Researcher: How does a small protein grip a helical surface where alanines and a phenylalanine lie among polar and charged side chains? That is the problem at this site on chorismate mutase from Actinomycetes.

The target sequence is: MFGNETARRSTVILAVPLAALTVGGTQAMAASEKTVTDTAGHAFGRLGPLSDLVVERLRVGDRVAASKFGTDKPIDDPAREEQELASVRTRAFALGLDPERTAAFFSDQITASKVVQRGLFDRWTAHPEQAPTTRPDLTEIRAELDELTTSLLTELAATNDAREPGAPCRVDVLEAQISADVVDHLDELHRTALRTALQSLC

The starting design, an 82-residue minibinder, is: SKEELMKQILLDLFDVMDRLVEEGNEKALEIQMKIASNSSPENLTREILQEILDMAKEVQGIGGEALSELIEKLDEYIKSLA

Backbone model:
Amino acid sequence: MFGNETARRSTVILAVPLAALTVGGTQAMAASEKTVTDTAGHAFGRLGPLSDLVVERLRVGDRVAASKFGTDKPIDDPAREEQELASVRTRAFALGLDPERTAAFFSDQITASKVVQRGLFDRWTAHPEQAPTTRPDLTEIRAELDELTTSLLTELAATNDAREPGAPCRVDVLEAQISADVVDHLDELHRTALRTALQSLC
Amino acid sequence: SKEELMKQILLDLFDVMDRLVEEGNEKALEIQMKIASNSSPENLTREILQEILDMAKEVQGIGGEALSELIEKLDEYIKSLA
């Protein structure tokens, strides 16, 4: 019985990273978006891991949009957003992070997610052939967002010293932002959202 | 440290309220907002901690054993400030 995608990738040319096979300056691989996606690297610098988590959260926003498109569910949910910000303020305080700066960062995550969702709604309205054909489960998405919130707070704590306001922090954010853009192949919508998501990091 | 203990008690208290808030309990939400709005060392006075404790006791009967244990821990912490 065959059906293991991992085994198929291990035995096909898609499993061979170009850099690892510089044996012959490895020539044209079949241009496969799967290969690029599977070998996507990480954002650079001290804030690279944090930016990777932010991009992951923006991609959850893609699935939130897919779940809501064509329904009466609103993008804005002020009561839930307020409760989430209260939670992160309390968790930041317990972690020794500045609660106000942490809440601002998460407010930017919420805003950036809405940028993605509204942009996708506009795109799918204009191009119905690109609209999602399945509707992700919002309950599973909420669980994933909760895990991401924990991971983001952990990384904010781990990088607290690297995020002192000033030019060094701004340079680190720019490095992480540009490299995340390239590594994750962001389109203009997600690139704009990433910029929004990182604007209060310093 | 004693401050770290207080922070952890308040965080745990916030988290135990999540289920009650999902069920629509307005007092549980008020408790969460009270904790969050006072999450700084200068705001978490003995008086504010006592207010949070008193609010938590109002939902003790529906908050389960975890809430009862946190209420006891918070009460003991407040008494240690005497």
């Amino acid at each position: 019985m065959f059906g293991n995608e991992t085994a198929r990738r291990s035995t096909v040319i898609l499993a061979v990273p170009l850099a690892a096979l510089t044996v012959g300056g490895t020539q044209a691989m079949a241009a496969s978006e799967k290969t690029v996606t599977d070998t996507a690297g990480h954002a650079f610098g001290r804030l690279g891991p944090l930016s990777d988590l932010v991009v992951e959260r923006l991609r959850v926003g893609d699935r939130v949009a897919a779940s809501k498109f064509g329904t009466d569910k609103p993008i804005d949910d002020p009561a839930r957003e307020e409760q989430e910000l209260a939670s992160v303020r309390t968790r930041a305080f317990a972690l020794g992070l500045d609660p106000e700066r942490t809440a601002a960062f998460f407010s930017d995550q919420i805003t950036a997610s809405k940028v993605v969702q509204r942009g996708l709604f506009d795109r799918w309205t204009a191009h119905p052939e690109q609209a999602p054909t399945t509707r992700p489960d919002l309950t599973e998405i909420r669980a994933e967002l909760d895990e991401l919130t924990t991971s983001l707070l952990t990384e904010l704590a781990a990088t607290n010293d690297a995020r002192e306001p000033g030019a060094p922090c701004r340079v680190d954010v720019l490095e992480a932002q540009i490299s995340a853009d390239v590594v994750d192949h962001l389109d203009e919508l997600h690139r704009t959202a990433l910029r929004t998501a990182l604007q209060s990091l310093c | 440290s004693k401050e770290e203990l207080m922070k952890q008690i308040l965080l745990d208290l916030f988290d135990v309220m999540d289920r009650l808030v999902e069920e629509g309990n307005e007092k549980a939400l008020e408790i969460q907002m009270k904790i969050a709005s006072n999450s700084s060392p200068e705001n978490l006075t003995r008086e504010i901690l006592q207010e949070i404790l008193d609010m938590a006791k109002e939902v003790q009967g529906i908050g389960g054993e975890a809430l009862s244990e946190l209420i006891e821990k918070l009460d003991e912490y407040i008494k240690s400030l005497a």

Modeller: It has to cover nonpolar groups while leaving polar ones with partners or access to water. Every structure and binding outcome here is computed rather than measured. Each mutant is made from the best design so far, the reference, and compared with it.

Researcher: What does Leu10Met do in the binder's first helix?

Modeller: Leu10 only grazes the target's Thr90. The swap is predicted to be harmless, with no real gain, so the reference stays. Met10 grazes the same residue, and although the binder's Met6 now meets the target's Phe93, the swapped side chain seems too peripheral to add much.

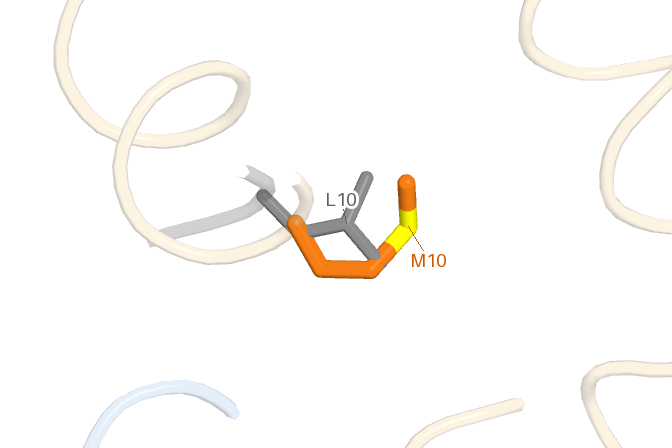
Leu10Met, with the old side chain gray and the new one orange; target residues, blue in close-ups, are too distant to be drawn here. Each close-up shows one of several predicted models, with close polar atoms joined by dashes; some don't hold up in repeat predictions, and the text doesn't count them.

Researcher: And Met33Leu, in the second helix?

Modeller: Met33 lies across the target's Glu82, Gln83 and Ala86. This mutant comes out behind in the prediction and is dropped. Leu33 keeps only the Glu82 contact, perhaps because a shorter, branched side chain cannot follow methionine's path.

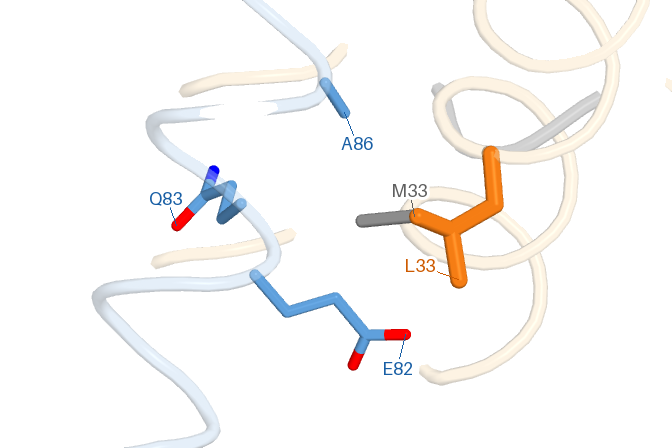
Met33Leu beside the target's Glu82, Gln83 and Ala86.

Researcher: What about Ser39Ala, in the loop after that helix?

Modeller: Ser39 rests against the target's Phe93. Predicted affinity increases, and this mutant becomes the reference. Ala39 keeps that contact, the binder's Met6 joins it at the ring, and the binder's Asp18 gains a hydrogen bond to the target's Gln83. A methyl group probably suits the aromatic surface better than a hydroxyl, which is costly to take out of water.

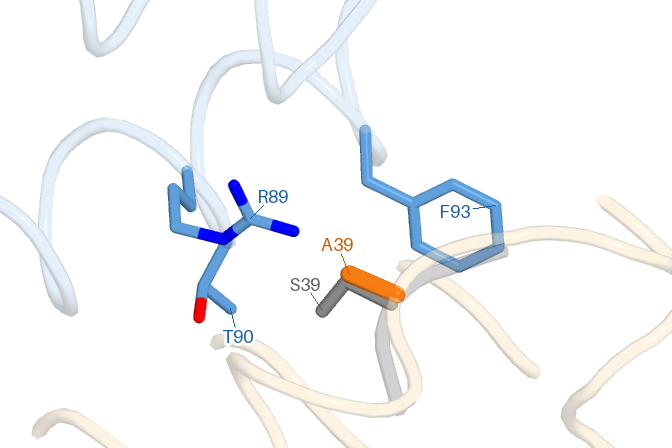
Ser39Ala with the target's Arg89, Thr90 and Phe93.

Researcher: How does Leu11Ser fare?

Modeller: Leu11, in the first helix, leans on the target's Thr90 and Arg91. The modelled interface deteriorates sharply, so leucine stays. Ser11 only skims those residues and the target's Ala94. Two hydrogen bonds to the target also go, from the binder's Lys7 to the Phe93 backbone and from its Asp18 to Gln83. Nonpolar bulk here may help seat the whole helix.

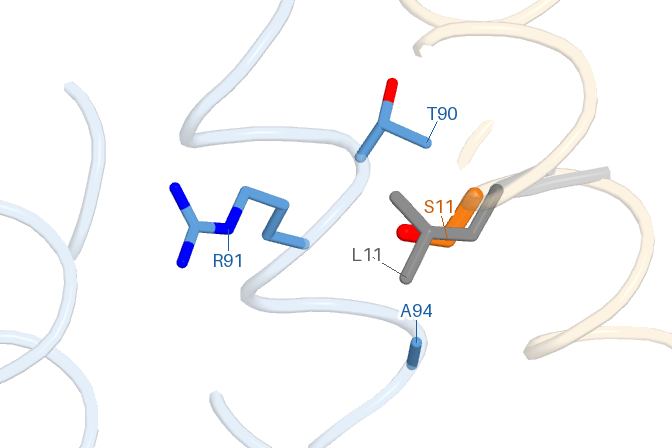
Leu11Ser facing the target's Thr90, Arg91 and Ala94.

Researcher: What happens with Gln32His?

Modeller: Gln32, in the second helix, hydrogen-bonds to the target's Gln83. The mutant is a far poorer predicted binder and is set aside. It has no reliable placement on the target, so its contacts cannot be read. Possibly the rigid ring cannot put a bonding group where glutamine's flexible amide does.

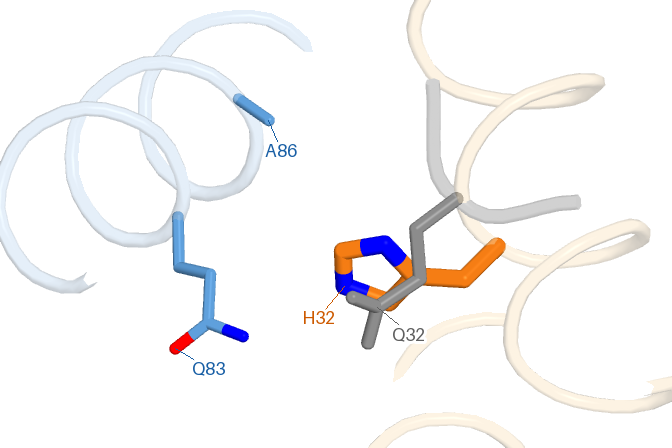
Gln32His with the target's Gln83 and Ala86.

Researcher: And the pair Glu4Met/Asp18Gln?

Modeller: Both are in the first helix, where Glu4 has no lasting target contact and Asp18 bonds to the target's Gln83. Predicted affinity decreases, and neither swap is kept. Met4 finds no regular partner, while Gln18 preserves the hydrogen bond. The contacts do not explain the loss or show which swap causes it.

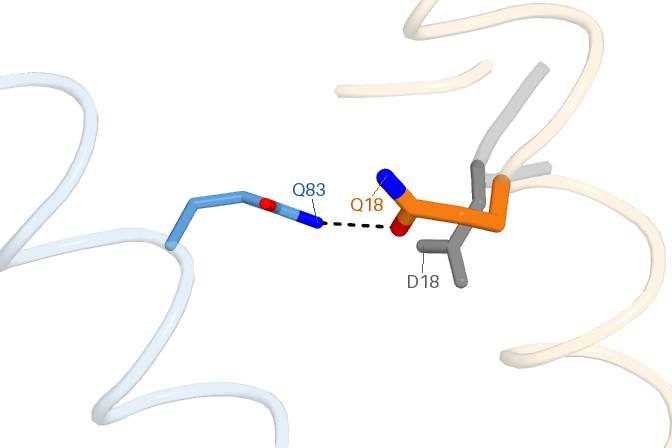
Asp18Gln beside the target's Gln83.

Researcher: What comes of Phe14Ile/Gln32Tyr?

Modeller: Phe14, in the first helix, covers the target's Ala86, Ser87 and Thr90, while Gln32 has its bond to Gln83. The pair is predicted to be very harmful and is discarded. The prediction settles on no trustworthy binding arrangement. A ring at position 32 may again be a poor fit, but losing the broad face of Phe14 could matter too.

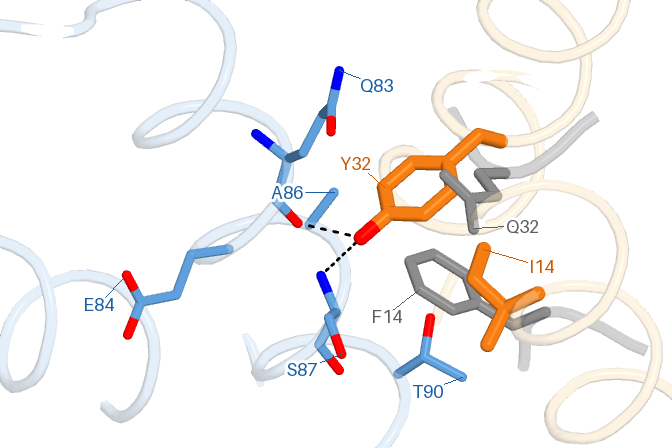
Phe14Ile/Gln32Tyr with the target's Gln83, Glu84, Ala86, Ser87 and Thr90.

Researcher: How about Leu10Met/Leu11Lys?

Modeller: Leu10 brushes the target's Thr90, and Leu11 sits against Thr90 and Arg91. This mutant is a poorer predicted binder, so the reference holds. Met10 remains marginal, Lys11 shifts onto the target's Ala94, and the binder's Lys7 and Asp18 lose their hydrogen bonds. Since Leu10Met alone is neutral in the starting design, suspicion falls on lysine, whose charge may be unwelcome near Arg91.

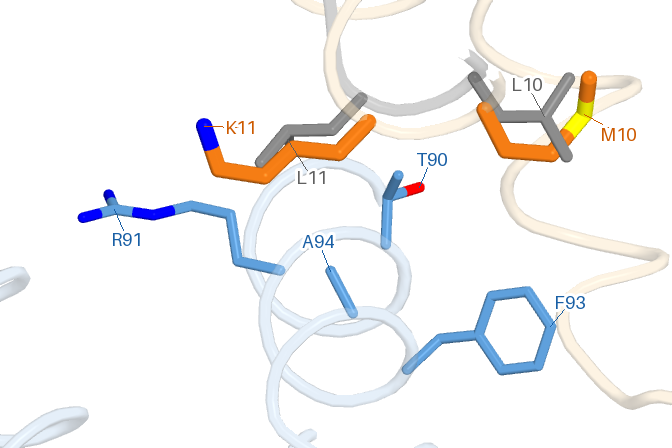
Leu10Met/Leu11Lys with the target's Thr90, Arg91, Phe93 and Ala94.

Researcher: What does Met6Glu/Glu22Asp do?

Modeller: In the first helix, Met6 touches the target's Phe93, while Glu22 has no consistent target partner. The modelled interface deteriorates, and the pair is left behind. Glu6 hardly reaches the ring, and Asp22 remains unengaged. Putting a carboxylate in place of a nonpolar contact is a plausible cause, though the swaps are not separated.

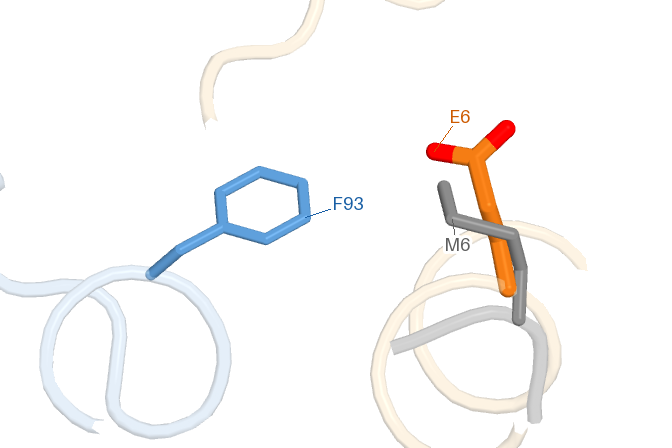
Met6Glu near the target's Phe93.

Researcher: And Leu11Ala/Pro41Ala?

Modeller: Leu11 meets the target's Thr90 and Arg91, and the binder's loop sets Pro41 against the target's Phe93. The mutant comes out behind in the prediction and is not kept. Ala11 makes only glancing contact with Thr90 and Ala94, as Ala41 does with Phe93. The binder also loses Met6's contact with that ring and Lys7's hydrogen bond. Trimming both side chains probably loosens this end of the interface.

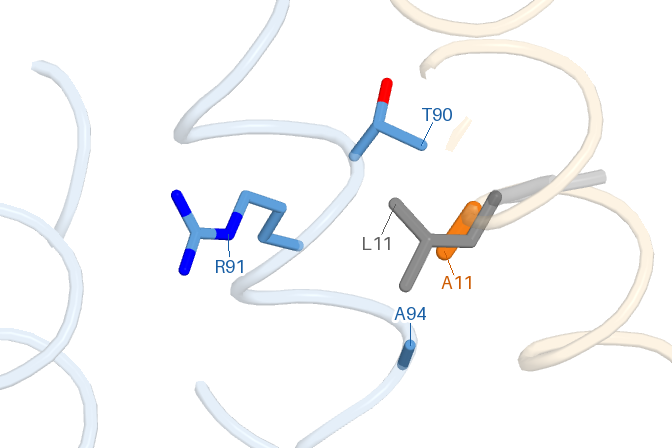
Leu11Ala facing the target's Thr90, Arg91 and Ala94.

Researcher: What about Pro41Thr alone?

Modeller: Pro41 is one of the binder residues around the target's Phe93. Predicted affinity is essentially unchanged, and the reference keeps proline. Thr41 only brushes the ring, which suggests that close contact from this position is dispensable when its neighbours remain.

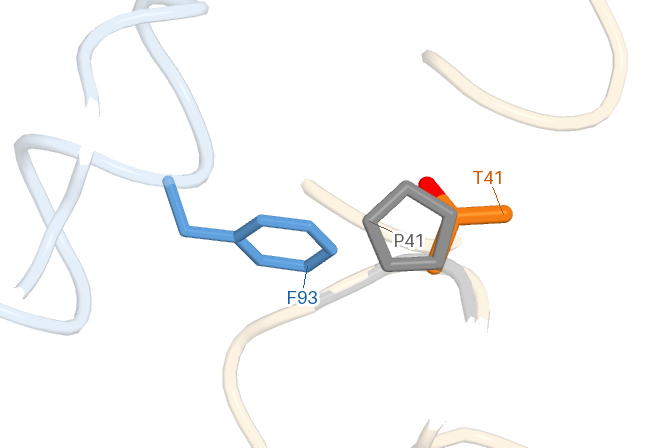
Pro41Thr beside the target's Phe93.

Researcher: How does Ala36Gly turn out?

Modeller: Ala36, in the second helix, nestles against the target's Ala86 and Arg89. The mutant comes out ahead in the prediction and becomes the reference, carrying Ser39Ala along. Gly36 has only faint contact with the target's Ala86, Arg89 and Thr90. The binder's Leu11 also loses its Thr90 contact, and its Asp18 the bond to Gln83, so the contacts do not explain the gain. Glycine usually destabilizes a helix, but removing the methyl might let the surfaces settle differently.

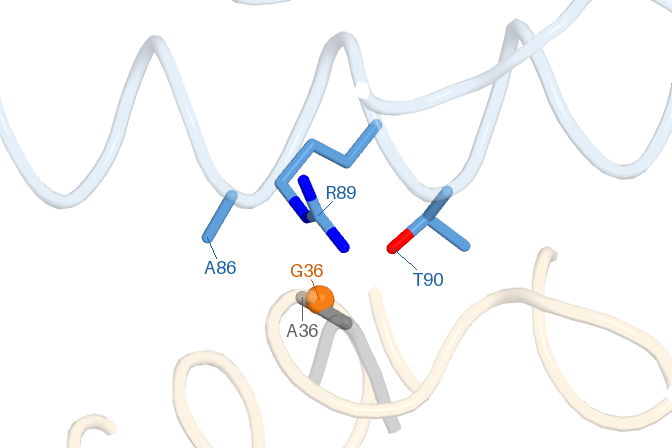
Ala36Gly with the target's Ala86, Arg89 and Thr90.

Researcher: What follows from Gln32Arg?

Modeller: Gln32 still offers its amide to the target's Gln83. Predicted affinity decreases steeply, and glutamine stays. Yet Arg32 also hydrogen-bonds to Gln83, and the binder's Leu11 gains contact with the target's Ala94. The bond alone is apparently not enough. Together with the histidine and tyrosine mutants, this suggests that the site suits glutamine's size and neutral amide.

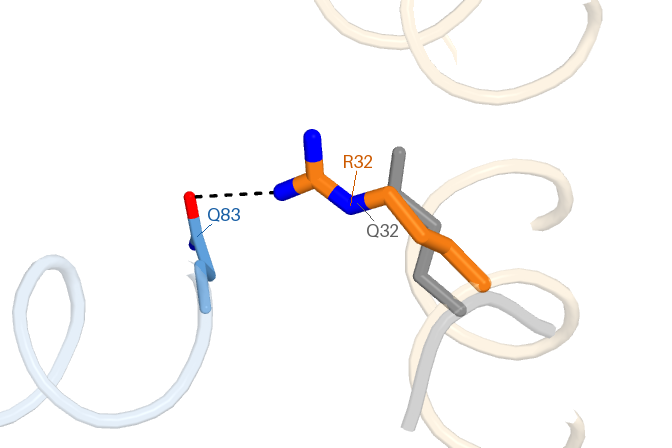
Gln32Arg beside the target's Gln83.

Researcher: And Leu10Gln/Leu44Phe?

Modeller: Leu10 is at the edge of the target's Thr90, and Leu44, in the loop, presses on the target's Phe93. The modelled interface deteriorates greatly, so both leucines remain. Gln10 skims Thr90 and Phe93, and Phe44 still meets the ring, but the binder's Met6 loses Phe93 and its Phe14 loses Thr90. The larger side chain may crowd its neighbours, or glutamine may disturb the binder's own packing; either could be responsible.

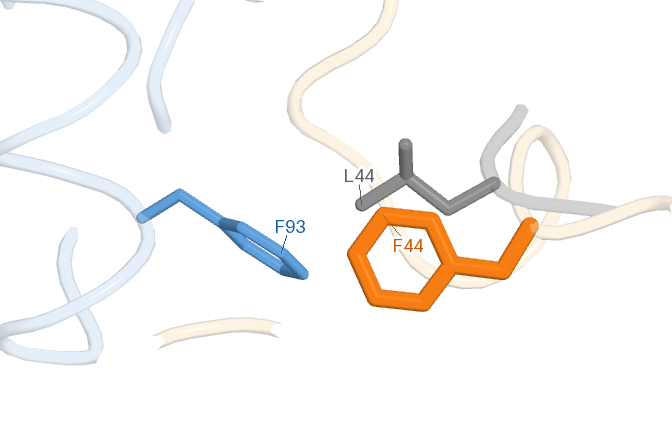
Leu44Phe next to the target's Phe93.

Researcher: What does Met33Lys do?

Modeller: In this reference, Met33 contacts the target's Glu82 and Ala86. The mutant comes out about level in the prediction and is not adopted. Lys33 forms a salt bridge with Glu82. The binder's Leu11 picks up the target's Thr90 and Ala94, while its Phe14 loses Thr90. The charge pair may simply compensate for the nonpolar contact given up.

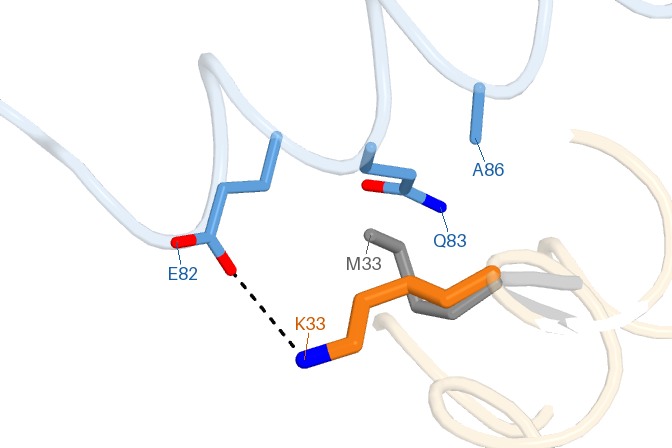
Met33Lys with the target's Glu82, Gln83 and Ala86.

Researcher: How about Leu11Val/Met33Leu?

Modeller: Leu11 here rests on the target's Arg91, and Met33 on Glu82 and Ala86. The modelled interface improves, and both swaps enter the reference. Val11 reaches Thr90 as well as Arg91, Leu33 touches only Glu82, and the binder's Phe14 gives up Thr90. Met33Leu alone is predicted to be harmful in the starting design, so a snug fit of valine is a tempting explanation. However, valine never appears alone and the background has changed, so the credit belongs to the pair.

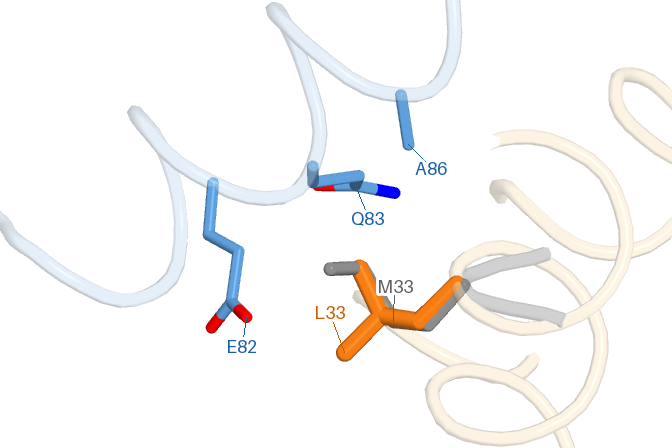
Met33Leu near the target's Glu82, Gln83 and Ala86.

Researcher: What happens with Lys7Tyr?

Modeller: Lys7, in the first helix, lies along the target's Phe93 and Ala94 and hydrogen-bonds to the Phe93 backbone. The swap is predicted to be very harmful and is rejected. Tyr7 touches both residues but lacks the bond, and the binder's Met6 loses the ring. Lysine probably works by laying its carbon chain on the surface while its amine reaches the backbone carbonyl, a geometry tyrosine does not reproduce.

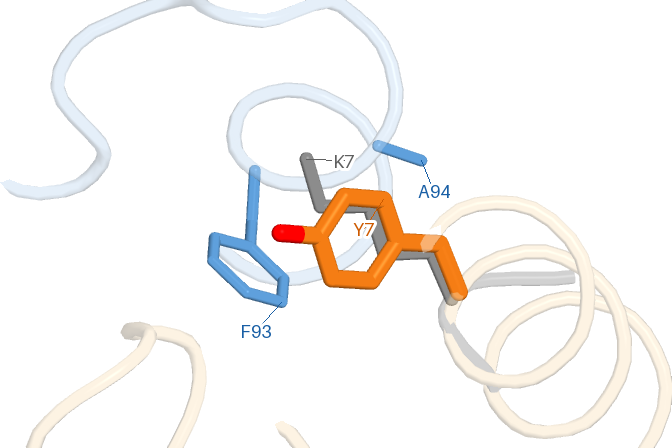
Lys7Tyr with the target's Phe93 and Ala94.

Researcher: Which design is best overall?

Modeller: The one carrying Leu11Val/Met33Leu/Ala36Gly/Ser39Ala. It is a far better predicted binder than the start, and its interface is modelled with confidence.

Its sequence is: SKEELMKQILVDLFDVMDRLVEEGNEKALEIQLKIGSNASPENLTREILQEILDMAKEVQGIGGEALSELIEKLDEYIKSLA

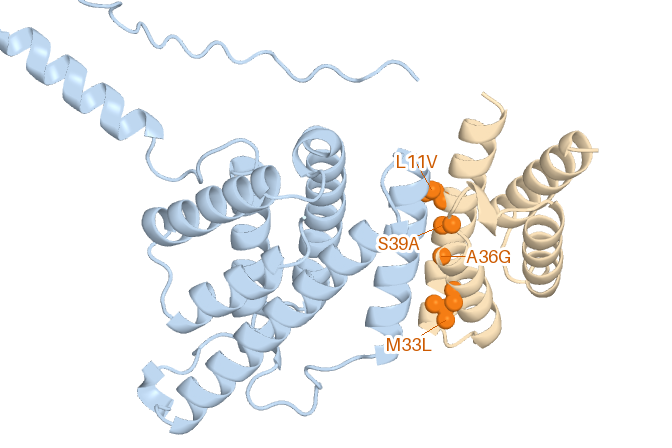
The whole final complex, with the target pale blue, the binder pale orange and the side chains that differ from the start as orange spheres.

Researcher: So what does this target want from a binder?

Modeller: The predictions favor a nonpolar collar around the target's Phe93, made from the binder's Met6, Ala39, Pro41 and Leu44, with Lys7 bonding to the target backbone. Along the target helix, they favor an aliphatic side chain such as Val11 against Thr90 and Arg91. The binder's Phe14 covers the target's Ala86 and Ser87, its Ile35 meets Thr90, and glycine is preferred to alanine at position 36.

At the polar end, they favor the binder's Gln32 bonding to the target's Gln83, which also takes a hydrogen bond from the binder's Asp18 and contact from its Leu29. Binder position 33, facing the target's Glu82, depends on context: lysine matches methionine, and leucine comes out ahead only alongside Val11. Position 41 tolerates threonine.

The clearest things to avoid in the binder are histidine or arginine at 32, serine at 11 and tyrosine at 7. Lysine or alanine at 11, glutamate at 6, isoleucine at 14, glutamine at 10 or 18, tyrosine at 32 and phenylalanine at 44 also look unfavorable, though those predictions come only from paired swaps.